# Changing a minibinder against an SSO6904 domain protein

The starting design is a 64-residue minibinder that rests its first two helices against a helical surface of its target, a calcium binding protein SSO6904 domain-containing protein from Sulfolobaceae.

Target sequence, possibly one domain of the protein: MSVLDQEEFVELRKLKSKVNLKEVEQILSELEMEVRKSNNPRTSLIFIYANHMDSVRKSKELYSLIGTIVEKYSPKIGIENVRELILNSLS

Starting binder sequence: MNPNKMTEEEIIELLEIAYPLARKYDRKKYFETAVFMLMFDAGMTKEEARKKVEEVFKELDEQQ

Co-folded model of the target and the binder:
């Protein structure tokens, strides 16, 4: 069963038309680097979102969902794969 | 009642992660980030979230 069929990614795809994809890509790239450094997705989310709060506030539903996906799936498939799946869902 | 709210234990864990970042880097910034996460993950209003973060951060300050 594909991770892409999970409810969180179905919901993510519904937000596709409302997304600044370049901004999301930048934030996810920074998040990936931080998760690899800290090995802690929640700490990394707090750190990166704090540094991008203007963007996060503008797209609250999107970044809440991204956060849920990162926390749930990074331990299972790795942050690198999570980033790719999120970006592909929003493209 | 919101059935998807974080437990009190989960809320404390999140704030115990945010607090060292607030002390090390920028208290206002990490306070505001914690408020955001409580609003969305715990289902709190902005006022509830601010009160909770303020209460916990002040308690943690006293433990230093």
């Amino acid at each position: 069963m594909s991770v892409l069929d999970q409810e969180e990614f179905v919901e993510l795809r519904k937000l596709k038309s409302k997304v600044n994809l370049k901004e999301v890509e930048q934030i996810l790239s920074e998040l990936e680097m931080e998760v690899r450094k800290s090995n802690n997705p929640r700490t990394s989310l707090i750190f990166i979102y704090a540094n991008h709060m203007d963007s996060v506030r503008k797209s609250k539903e999107l970044y809440s969902l991204i956060g849920t996906i990162v926390e749930k799936y990074s331990p299972k498939i790795g942050i690198e794969n999570v980033r790719e799946l999120i970006l592909n869902s929003l493209s | 009642m919101n059935p998807n709210k974080m437990t009190e234990e989960e809320i404390i864990e999140l704030l115990e992660i945010a607090y060292p970042l607030a002390r090390k880097y920028d208290r206002k910034k990490y306070f505001e980030t914690a408020v955001f996460m409580l609003m969305f993950d715990a289902g709190m209003t902005k006022e509830e979230a601010r009160k909770k973060v303020e209460e916990v951060f002040k308690e943690l300050d006293e433990q230093q």

The binder's first helix lies across target R42, T43, I46 and F47. Its second runs from target I46 and A50 past M53 and V56 to K60 and S64. Binder K29 hydrogen-bonds to target N51, and binder E32 forms a salt bridge with target R57.

All structures and binding effects here are computed, so experiments might show something different. Each trial changes the binder and is compared with the parent sequence, the best design up to that point.

## Trial 1: M1P/F40M

Q: Binder M1, in the opening loop, has no steady target contact, while F40 in helix 2 rests on target K60 and S64. Is predicted binding increased, decreased or unchanged by M1P/F40M?

A: Greatly increased, and both changes enter the parent sequence. P1 makes no steady contact, while M40 keeps the old partners and adds target Y49. Flexible methionine may fit here better than a rigid ring, though neither change is tested alone.

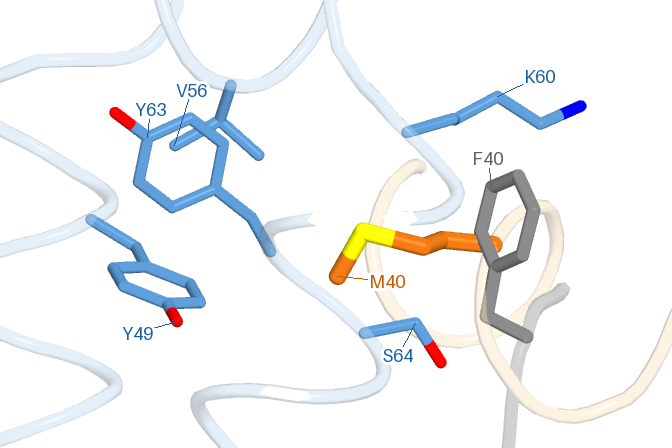
F40M beside target Y49, V56, K60, Y63 and S64, with the old side chain gray, the new one orange and target residues blue. In every panel, a dashed line is a polar contact in that particular model; the text counts only contacts that most of the models share.

## Trial 2: P3E/M40F

Q: Binder loop residue P3 grazes target E7, and M40 meets target Y49, K60 and S64. Is P3E/M40F likely to strengthen binding?

A: No, it is predicted to weaken it greatly. E3 finds no steady partner, and F40 lacks the contact with target Y49. Restoring the ring may spoil the fit, and target E7 may repel the new glutamate.

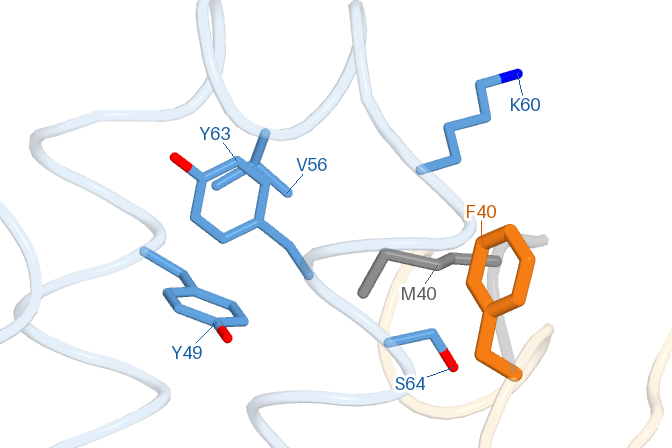
M40F beside target Y49, V56, K60, Y63 and S64.

## Trial 3: N4Q/T33Y

Q: Binder loop residue N4 has no lasting contact, while T33 in helix 2 sits against target A50 and M53. Does N4Q/T33Y weaken binding?

A: Yes, the predicted loss is large. The variant has no reliably modelled position on the target. Tyrosine may be too bulky for the space threonine occupies, although N4Q could contribute.

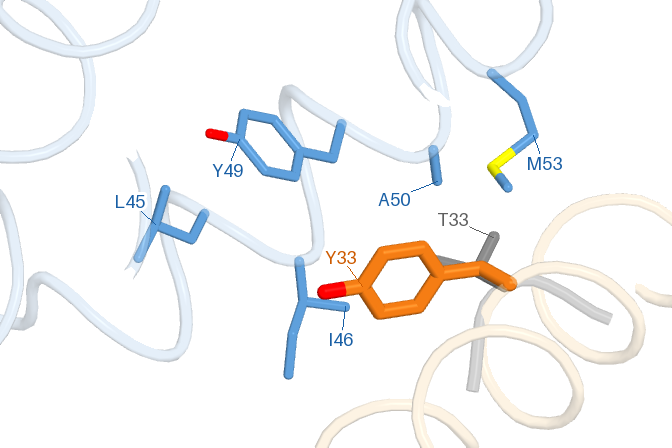
T33Y among target L45, I46, Y49, A50 and M53.

## Trial 4: F36A/M37Y

Q: In binder helix 2, F36 covers target M53, V56, R57 and K60, and M37 touches target I46. Can you tell me whether F36A/M37Y improves or worsens binding?

A: It sharply worsens predicted binding, and the binder's placement becomes uncertain. Alanine may leave a hollow at 36, tyrosine may crowd target I46, or both.

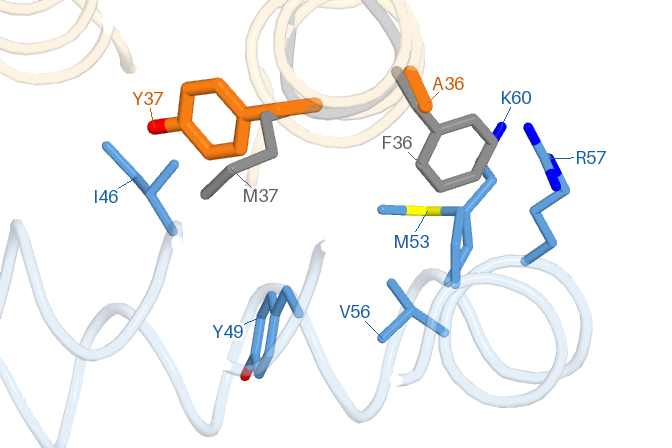
F36A/M37Y overlaid on the parent's pose, with target I46, Y49, M53, V56, R57 and K60.

## Trial 5: L14W/L21N

Q: Binder L14 and L21, in helix 1, both lean on target I46. Would you classify L14W/L21N as affinity-enhancing, affinity-reducing or neutral?

A: Strongly affinity-reducing, by prediction. No dependable bound arrangement emerges. Leucines suit the nonpolar target I46, so either an oversized tryptophan or a polar asparagine could disrupt the packing.

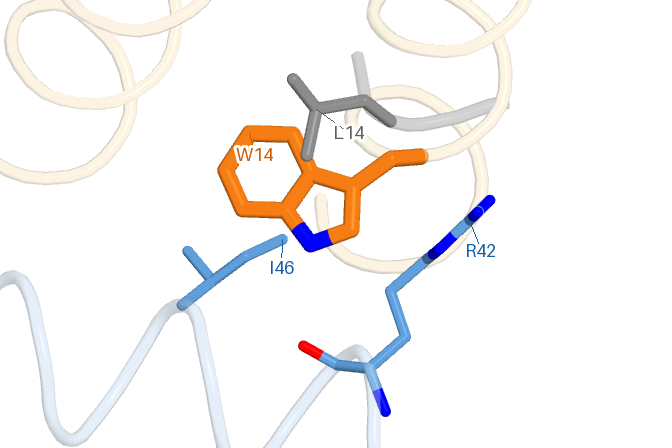
L14W overlaid on the parent's pose, with target R42 and I46.

## Trial 6: Y30F

Q: Binder Y30, in helix 2, lies against target I46, F47 and A50. Is binding increased, decreased or unchanged by Y30F?

A: Greatly decreased in the prediction, which leaves the binding position unresolved. Only a hydroxyl is removed, so that group appears to matter. The parent's contacts do not explain why, since they show no hydrogen bond from it to the target.

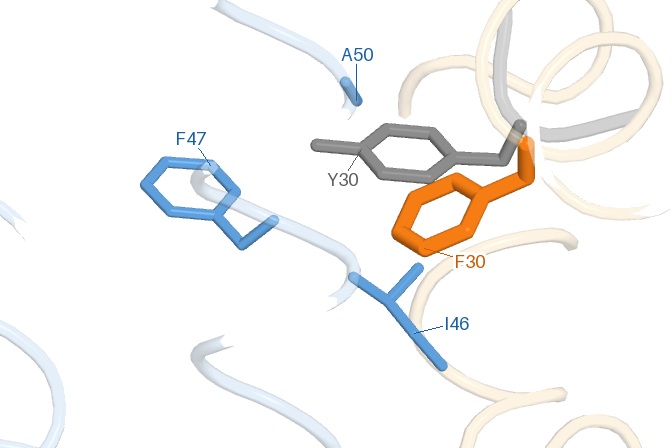
Y30F overlaid on the parent's pose, with target I46, F47 and A50.

## Trial 7: P3L

Q: Binder P3, in the opening loop, only brushes target E7. Is P3L likely to strengthen binding?

A: Yes, that is the prediction, and P3L joins the parent sequence. L3 settles against target E7, E8 and E11. Glutamates have nonpolar carbons beneath their charged tips, and leucine probably reaches these better than compact proline does, without adding negative charge.

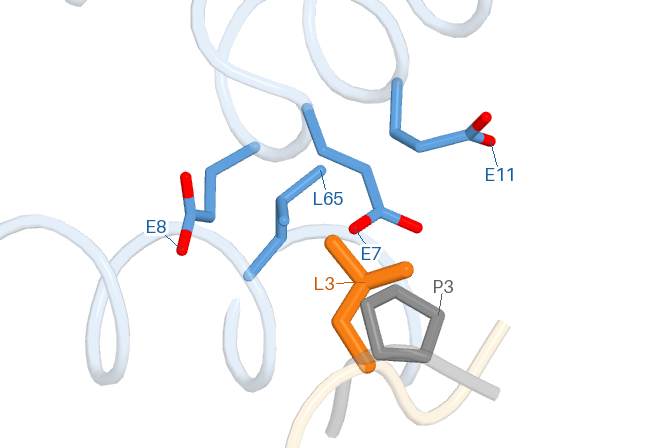
P3L beside target E7, E8, E11 and L65.

## Trial 8: N2P/F36M

Q: Binder loop residue N2 has no steady partner, while F36 contacts target M53, V56, R57 and K60. Does N2P/F36M weaken binding?

A: No, it is predicted to strengthen it, and both changes are kept. M36 holds target M53, V56 and R57 but gives up K60, and P2 has no steady contact. Methionine may fit more easily, or proline may stiffen the loop; the trial cannot separate them.

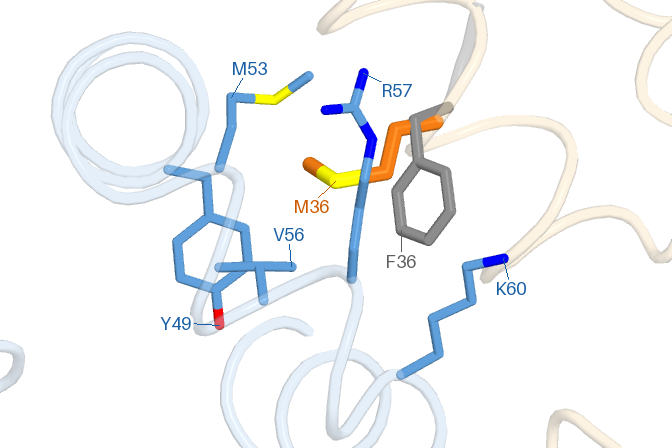
F36M beside target Y49, M53, V56, R57 and K60.

## Trial 9: M37W/M40Y

Q: Binder M37 touches target I46, and M40 now meets target Y49, V56, K60 and S64. Can you tell me whether M37W/M40Y improves or worsens binding?

A: It greatly worsens computed binding, and the complex cannot be modelled with confidence. Both changes replace a flexible chain with a bulky ring, which may keep helix 2 from seating.

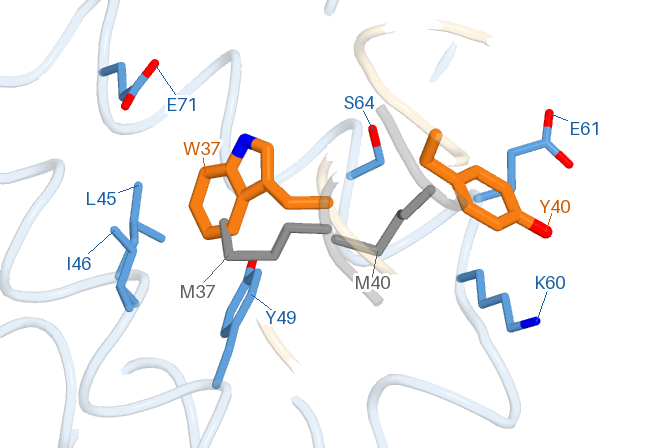
M37W/M40Y with target L45, I46, Y49, K60, E61, S64 and E71.

## Trial 10: Y30M/M40T

Q: Binder Y30 rests on target I46, F47 and A50, and M40 on target Y49, V56, K60 and S64. Is the Y30M/M40T variant affinity-enhancing, affinity-reducing or neutral?

A: Affinity-reducing, by a large predicted margin. The binder sits differently, with M30 on target R42 and I46 and T40 lacking steady contact. Losing the ring, shortening residue 40, or both may unseat helix 2.

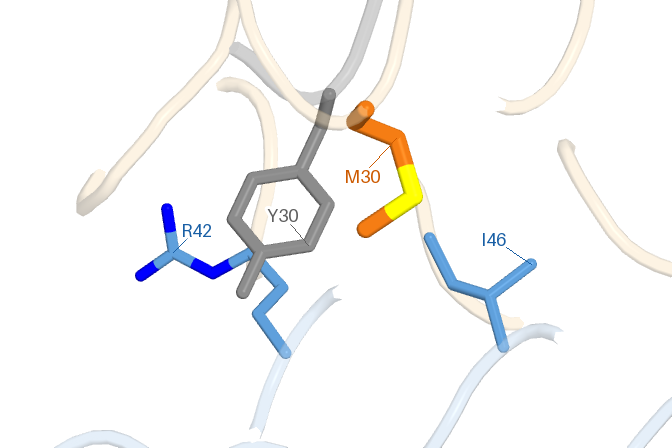
Y30M with target R42 and I46, the parent binder overlaid on the variant's pose.

## Trial 11: K29N

Q: Binder K29, in helix 2, touches target A50 and N51 and hydrogen-bonds to the latter. How would you classify binding after K29N: increased, decreased or unchanged?

A: Decreased, according to the prediction. N29 only skims target A50 and M53, and the hydrogen bond is gone. Asparagine can form such bonds but is probably too short here.

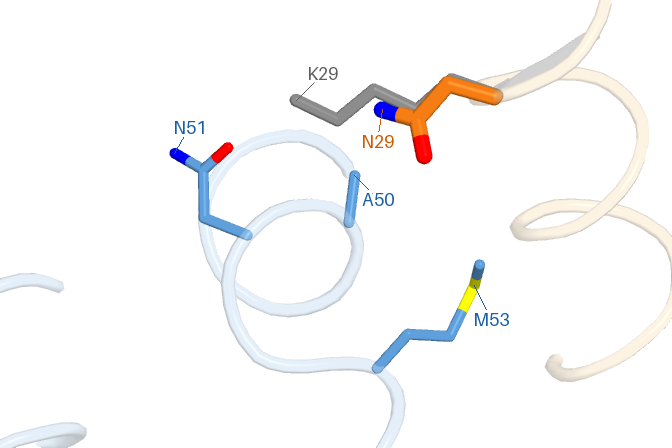
K29N beside target A50, N51 and M53.

## Trial 12: L14V

Q: Binder L14, in helix 1, touches target I46. Is L14V likely to strengthen binding?

A: No, it is predicted to be about neutral, and the parent sequence keeps leucine. V14 rests on target R42 instead, so one contact may compensate for the other.

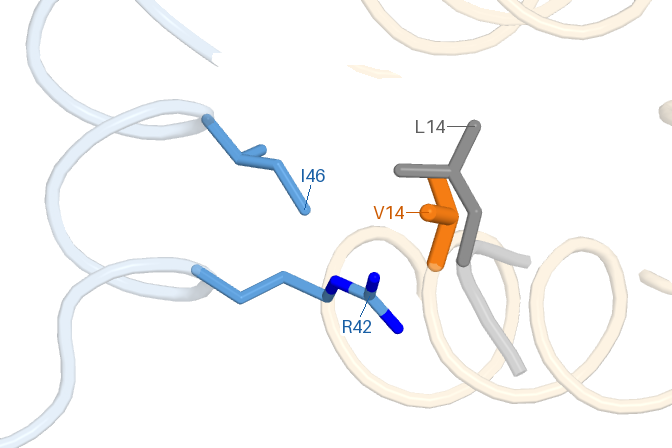
L14V beside target R42 and I46.

## Trial 13: E13V

Q: Binder E13, in helix 1, forms a salt bridge with target R42. Does E13V weaken binding?

A: Yes, predicted binding falls steeply, with no trustworthy placement of the binder. Valine cannot pair with arginine's positive charge, which suggests that the bridge helps position helix 1.

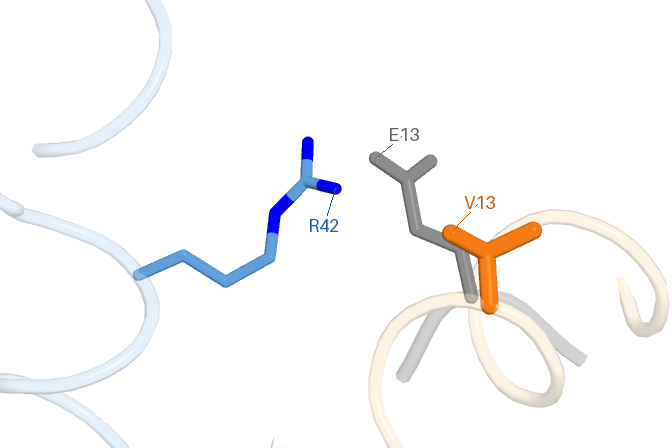
E13V overlaid on the parent's pose, with target R42.

## Trial 14: M44F

Q: Binder M44, in the loop after helix 2, makes no lasting target contact. Can you tell me whether M44F improves or worsens binding?

A: Neither; it looks neutral in the prediction and is not kept. F44 also lacks a steady partner, probably because it lies too far from the interface.

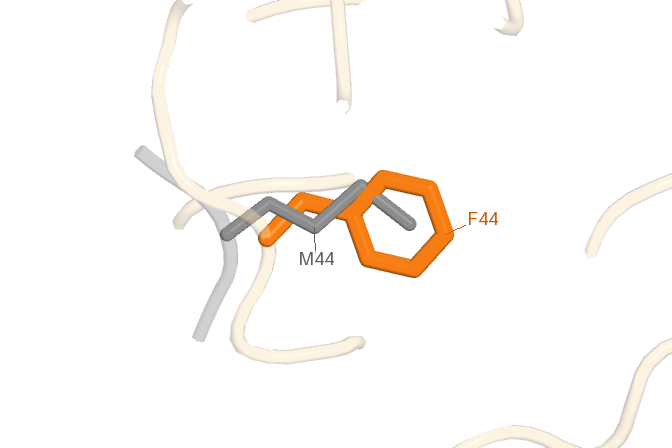
M44F, with no target residue near enough to draw.

## Trial 15: I17T

Q: Binder I17, in helix 1, lies against target R42, T43 and I46. Would you classify I17T as affinity-enhancing, affinity-reducing or neutral?

A: Affinity-enhancing, by prediction, and it enters the parent sequence. T17 touches the same residues, so the contacts alone do not explain the gain. A smaller, partly polar side chain may better suit a spot where nonpolar target I46 meets polar R42 and T43.

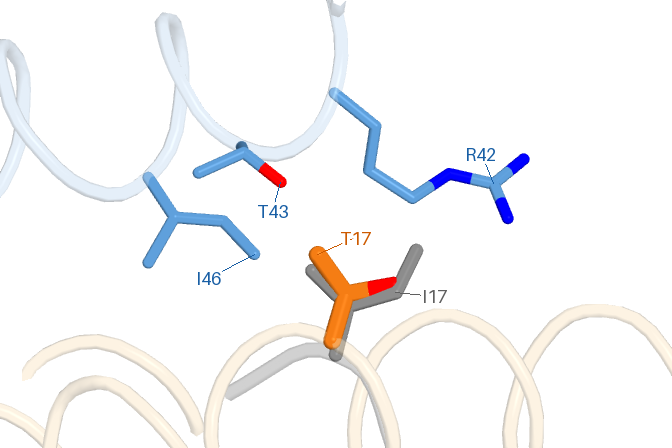
I17T beside target R42, T43 and I46.

## Trial 16: M36W/M40L

Q: Binder M36 meets target M53, V56 and R57, while M40 sits among target Y49, V56, K60, Y63 and S64. Is binding increased, decreased or unchanged by M36W/M40L?

A: Greatly decreased, as computed. W36 touches target M53, R57 and K60, and L40 retains only target K60, so neither reaches V56. Branched leucine may lack methionine's reach, or tryptophan may prop the helix away from the surface.

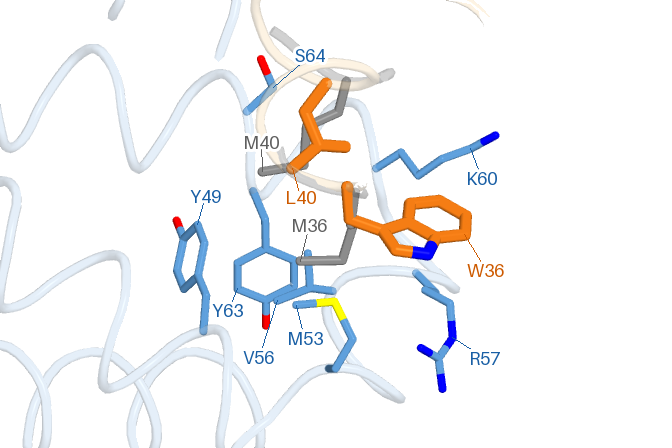
M36W/M40L with target Y49, M53, V56, R57, K60, Y63 and S64.

## Trial 17: Y30I/T33L

Q: Binder Y30 covers target I46, F47 and A50, and T33 touches target A50 and M53. Is Y30I/T33L likely to strengthen binding?

A: No, it is expected to weaken it. L33 adds target I46 and Y49, but I30 only grazes target I46 and A50. Binder Y25 replaces K29 in hydrogen-bonding to target N51, and binder L3 loses target E11 and L65. The new contacts may not repay these losses, though neither change is isolated.

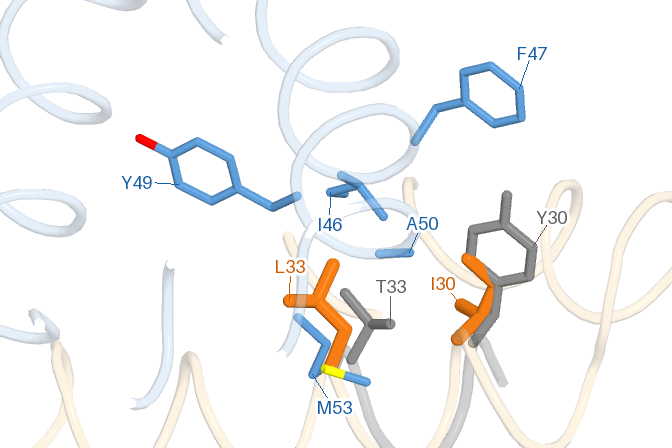
Y30I/T33L with target I46, F47, Y49, A50 and M53.

## Trial 18: P1I

Q: Binder P1, at the tip of the opening loop, now rests on target E61. Does P1I weaken binding?

A: No, predicted binding looks essentially unaffected, and the parent sequence keeps proline. I1 has no steady contact, suggesting that touching target E61 contributes little.

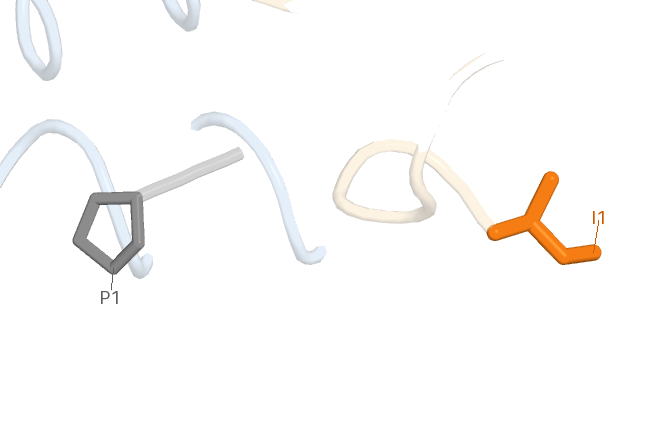
P1I, with the parent binder overlaid on the variant's pose and no target residue near enough to draw.

## The final design and what this target wants

The best design carries M1P/N2P/P3L/I17T/F36M/F40M. It is predicted to bind far better than the start, with a confidently modelled interface.

Final binder sequence: PPLNKMTEEEIIELLETAYPLARKYDRKKYFETAVMMLMMDAGMTKEEARKKVEEVFKELDEQQ

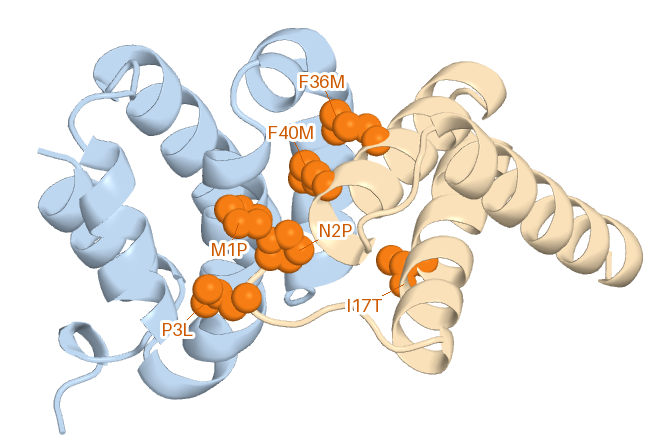
The whole final complex, with the target pale blue, the binder pale orange and side chains that differ from the start as orange spheres.

The predictions favor a binder that surrounds target I46 with L14, L21, Y30 and M37. Position 14 also accepts valine, neighboring position 17 prefers threonine to isoleucine, and position 30 favors tyrosine even over phenylalanine.

Along binder helix 2, they favor a small threonine at 33 and flexible methionines at 36 and 40, facing the target surface from Y49 to S64. Those preferences, like the ones at 21 and 37, rest on paired changes. Single changes support glutamate at 13 for target R42, lysine at 29 for target N51, and leucine at 3 against target E7, E8 and E11. Binder positions 1 and 44 appear to matter little.

The predictions argue against removing the charge at binder position 13, shortening 29 or dropping the hydroxyl at 30. With less certainty, they also disfavor an acidic residue at 3, a polar one at 21, short side chains at 36 or 40, tryptophan at 14 or 36, and aromatic rings at 33, 37 or 40.